The target is an RNA 2',3'-cyclic phosphodiesterase from Paenibacillus. Its site spans strands and loops, mixing arginines with aromatic and other nonpolar side chains.

Target sequence: MSSETLRLFIAIPIDEKWREQLIEKSTLLKSNLHFQKWTHPEDYHITLKFLGDTSVSKIQQIEKLLNNVAEVTDPFELRGKGWGTFGSQTSPNILWASVGGDLNSLTELHRKIDDSMDGLFPRENRVFSPHLTIARRYKGKDQLKTSIEDYFPDAIESVISWSVKEMKLYESNLQKKPMYKSIASFKFV

Starting minibinder, 89 residues: MIKYIKVRLYLEDKNGKYFLAESVVEEDADVADMKSYLENYLEESEEDVTAEDLKDAVYDYLFDSEYPDIKDVEVREIEESEFQEDEVV

All structures and outcomes here are computed predictions, not measurements. Each design is built on and compared with the incumbent, the best so far. Residues belong to the binder unless marked as the target's.

S65, on helix 2, rests against target F50. Does S65M improve recognition of the target?

Result: No, predicted recognition is about the same. Methionine keeps that contact and gains a backbone hydrogen bond to target R126, perhaps offset by D64 losing its bond to target S172.

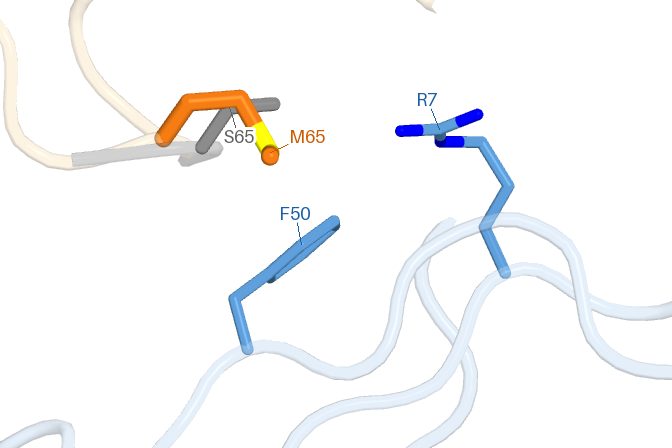
S65M near target R7 and F50, with the old side chain gray, the new one orange and target residues blue. Only one of the repeated predictions is pictured each time, with dashes for its possible hydrogen bonds; the discussion ignores those that don't recur across predictions.

D64 forms a salt bridge with target R136 and hydrogen bonds with target S172 and Y180. What's the binding outcome of D64N?

Result: A large predicted reduction. The binder can no longer be placed reliably. Asparagine is similar in size but neutral, so the charge probably matters.

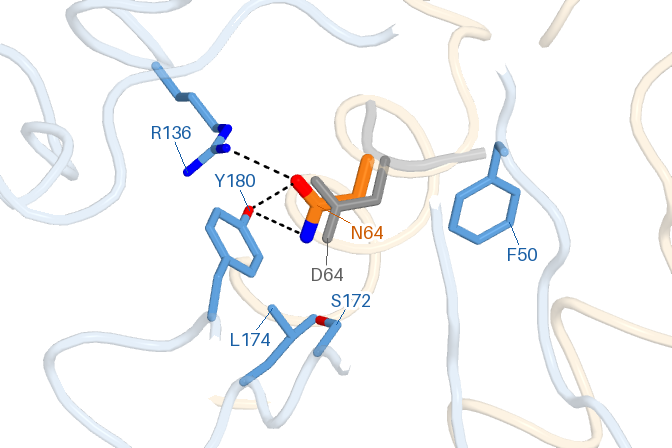
D64N amid target F50, R136, S172, L174 and Y180.

K55, on helix 2, sits near the similarly charged target R137. Would you expect K55D to destabilise the complex?

Result: No, stability likely stays the same. A salt bridge replaces the repulsion, and the contacts don't explain why this brings no benefit.

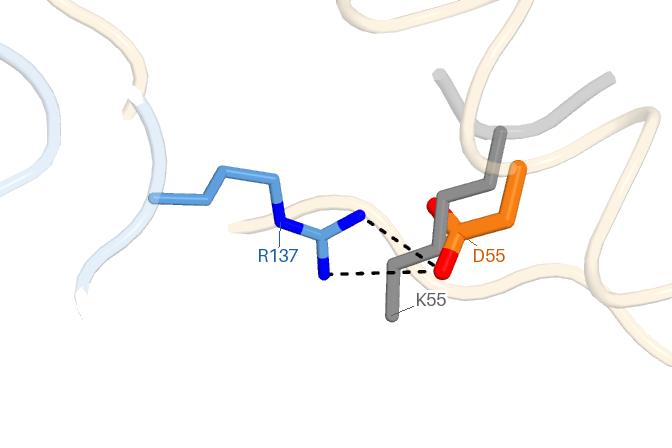
K55D beside target R137.

E44, on helix 1, grazes target Q175, while S65 meets target F50. Would E44Y with S65D raise or lower binding?

Result: Lower it sharply, the prediction says. No dependable binding arrangement emerges. A charge beside phenylalanine may be costly, but either substitution could be responsible.

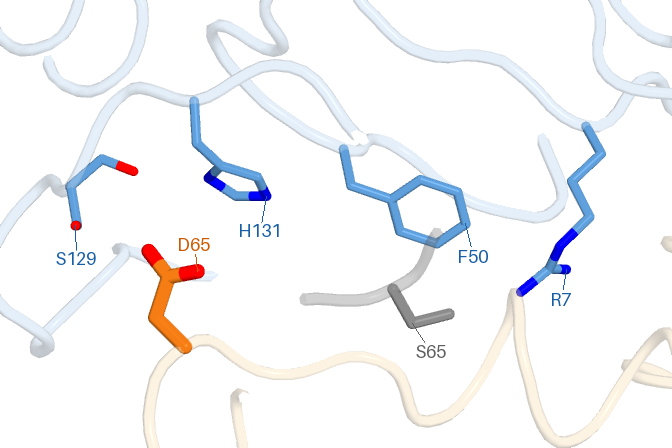
S65D overlaid on the incumbent's pose, with target R7, F50, S129 and H131.

Does E44K alone, at that glancing contact with target Q175, improve recognition?

Result: No, predicted recognition is far worse, and the binder's placement becomes uncertain. So light a contact explains little, though reversing an acid's charge may be unfavorable near this arginine-rich site.

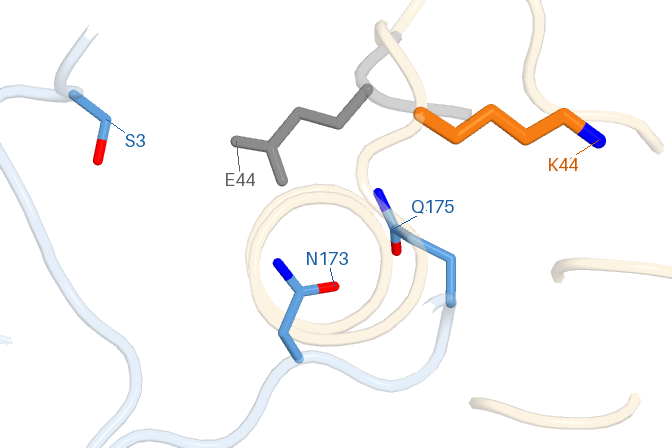
E44K overlaid on the incumbent's pose, with target S3, N173 and Q175.

Y59, on helix 2, lies against target R137. What does Y59N do to binding?

Result: Predicted binding falls. Asparagine still touches the arginine but probably offers less surface than a ring. Elsewhere, some packing against target R7, F86 and N93 is lost.

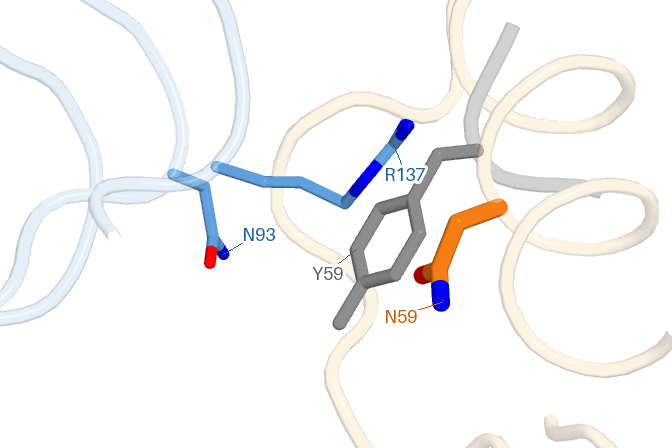
Y59N with target N93 and R137.

F63, on helix 2, nestles against target N93, I94 and R136. Would you expect F63L to destabilise the complex?

Result: No, the complex is predicted to be more stable, and this design becomes the incumbent. Leucine contacts target I94, R136 and R137, while D64 gains a salt bridge to target R7. A smaller hydrophobic side chain may seat the helix better.

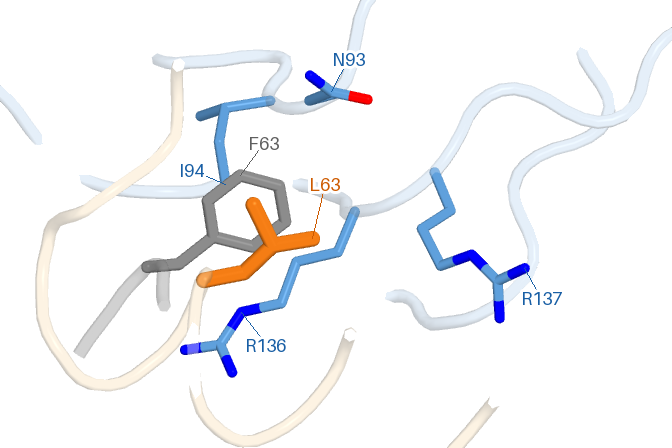
F63L among target N93, I94, R136 and R137.

S65 now hydrogen-bonds to target R7 as well as touching target F50. Would S65A raise or lower binding?

Result: It is predicted to raise it, so S65A is carried forward. Alanine keeps the packing without the hydrogen bond, and E66 gains a bond to target H131. Since methionine made no difference earlier, being small as well as nonpolar may be what helps.

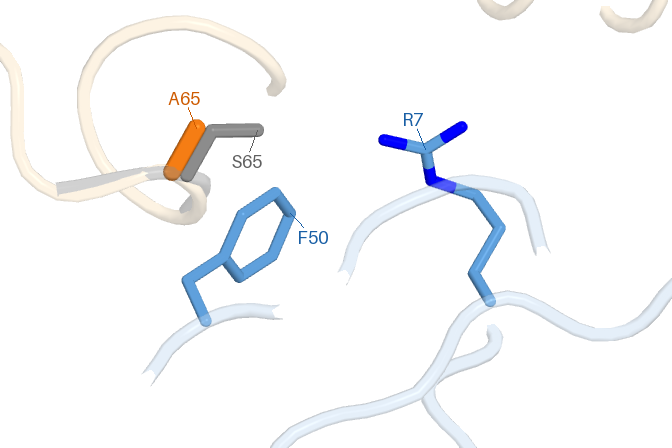
S65A beside target R7 and F50.

In the loop after helix 2, Y67 leans on target R126, while P68 touches target F86 and makes a backbone hydrogen bond to target N93. Does Y67D with P68Y improve recognition?

Result: No, modelled recognition worsens greatly. Y68 adds contacts with target I94 and H131, but D67 has no steady partner. Losing the ring against arginine or proline's rigidity could each be to blame.

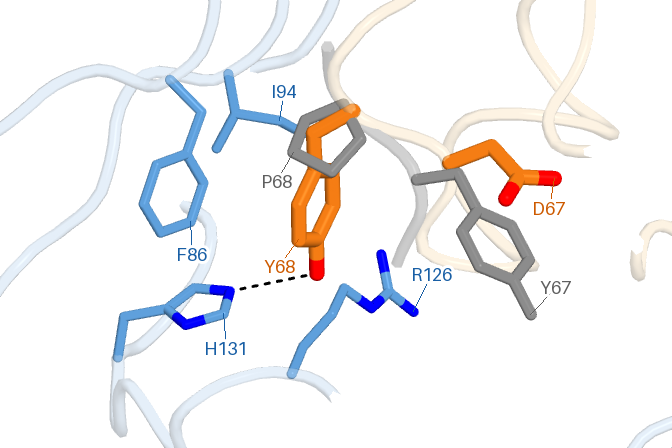
Y67D and P68Y with target F86, I94, R126 and H131.

Loop residues D30 and D69 make no lasting target contact. What's the binding outcome of D30N with D69Y?

Result: A predicted improvement, and both join the incumbent. N30 only brushes target P122, whereas Y69 settles against target F86 and G87. That packing is the likelier cause, though this design cannot separate the two.

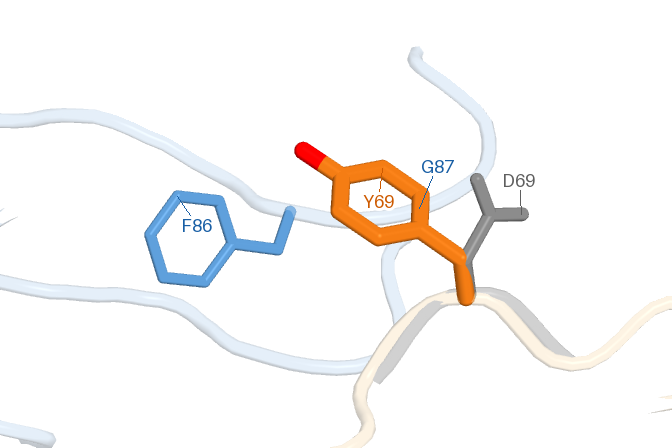
D69Y beside target F86 and G87.

L63 now contacts target N93, I94, R136 and R137, and P68 still meets target F86 and N93. Would you expect L63Y with P68Y to destabilise the complex?

Result: Yes, predicted stability drops steeply. The tyrosines add hydrogen bonds, but E26 loses its salt bridge to target R126 and E66 its bond to target H131. P68Y, common to both poor designs that alter the proline, is a suspect but is not isolated.

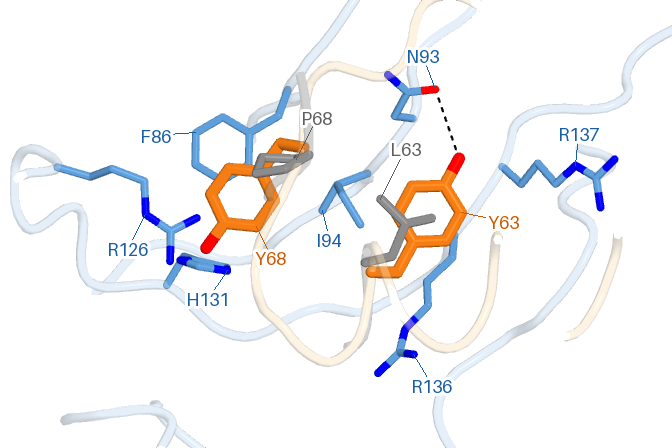
L63Y and P68Y with target F86, N93, I94, R126, H131, R136 and R137.

Y69 lies on target F86 and G87. Would Y69V raise or lower binding?

Result: It lowers computed binding considerably. Valine makes no steady contact, probably lacking the reach. This supports the tyrosine as the source of the earlier gain.

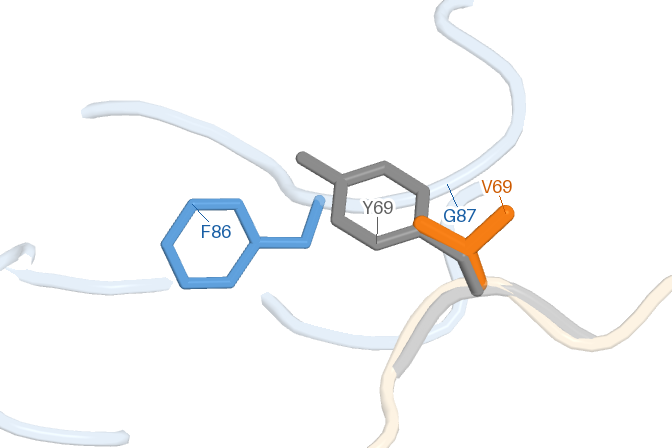
Y69V near target F86 and G87.

Does L63T, replacing the leucine against target N93, I94, R136 and R137, improve recognition?

Result: No, predicted recognition is much worse. Threonine retains only target I94 and R136, and seems too short and polar to fill the space.

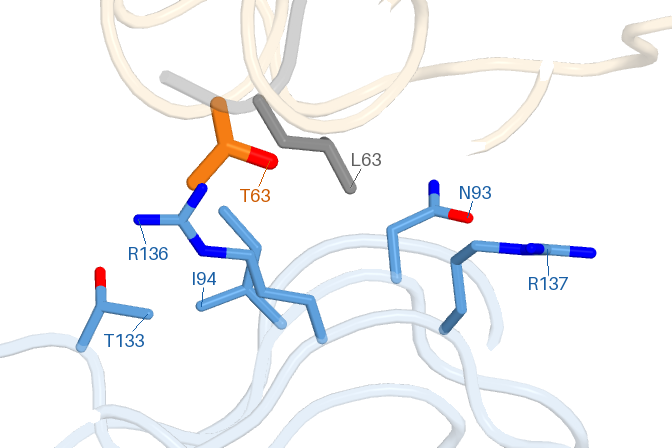
L63T among target N93, I94, T133, R136 and R137.

Y37, on helix 1, presses against target R7 and L174. What happens to binding with Y37M?

Result: A predicted reduction. Methionine keeps target R7 and adds a backbone hydrogen bond to target D53, but loses target L174. The broad ring apparently spans this patch better.

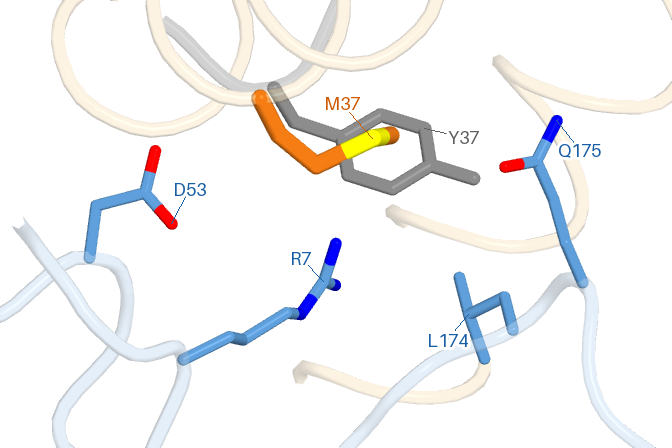
Y37M with target R7, D53, L174 and Q175.

D33, on helix 1, forms a salt bridge with target R7 and a hydrogen bond to the backbone of target D53. Would you expect D33N to destabilise the complex?

Result: Yes, severely, according to the prediction. Asparagine merely skims target D53, suggesting that the charge pair anchors this helix.

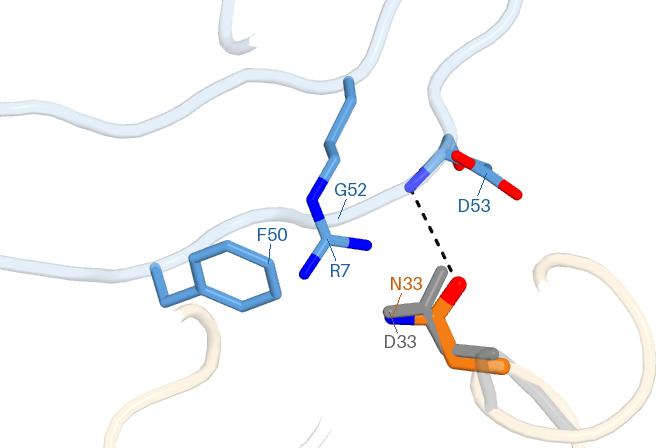
D33N near target R7, F50, G52 and D53.

Loop residue D28 rests against target R126. Would D28N raise or lower binding?

Result: Neither; expected binding is essentially unchanged. Asparagine makes the same contact, so charge appears dispensable here.

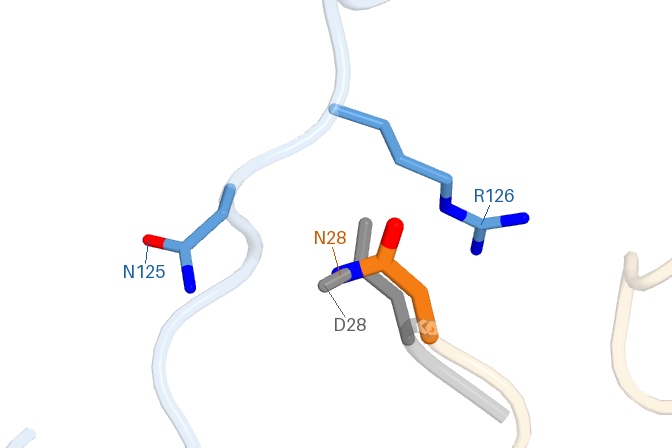
D28N beside target N125 and R126.

Y4, on strand 1, has no steady target contact, while D64 bonds with target R136, S172 and Y180 and touches target L174. Does Y4K with D64E improve recognition?

Result: No, predicted recognition worsens. K4 also has no partner. E64 contacts target F50, S172 and L174 but loses target R136 and Y180. The longer acid probably fits less well, though Y4K may contribute.

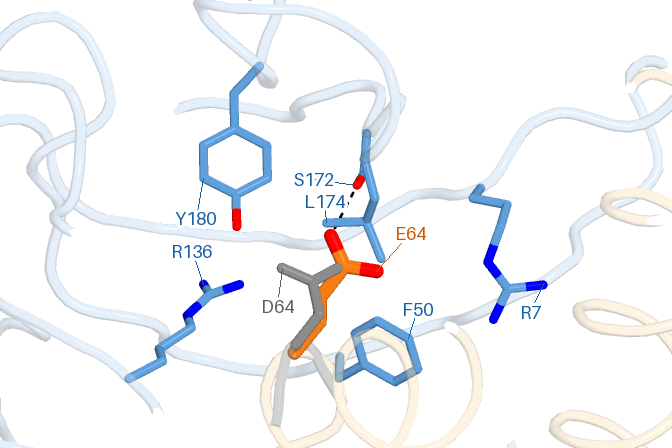
D64E amid target R7, F50, R136, S172, L174 and Y180.

The best design overall carries D30N, F63L, S65A and D69Y. It is predicted to bind far better than the start, with a confidently modelled interface.

Final sequence: MIKYIKVRLYLEDKNGKYFLAESVVEEDANVADMKSYLENYLEESEEDVTAEDLKDAVYDYLLDAEYPYIKDVEVREIEESEFQEDEVV

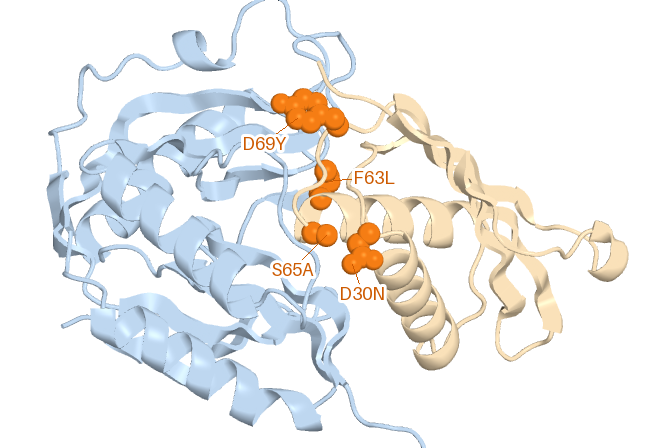
The final complex, with the target pale blue, the binder pale orange and side chains that differ from the start as orange spheres.

For this target, the predictions favor precisely placed acids surrounded by close packing. Aspartate suits position 33, facing target R7, and position 64, facing target R136, S172 and Y180. Tyrosine suits position 37 against target R7 and L174, position 59 against target R137, and position 69 against target F86 and G87. Position 63 does best with medium-sized, hydrophobic leucine, and position 65 with small alanine against target F50.

The predictions argue against neutralising D33 or D64, putting lysine at 44 or threonine at 63, and trading those tyrosines for smaller side chains. Paired substitutions suggest, less firmly, keeping Y67 and P68 and avoiding a longer acid at 64 or a charge at 65. Not every charge near an arginine counts: adding an acid at 55 or removing one at 28 leaves predicted binding about the same.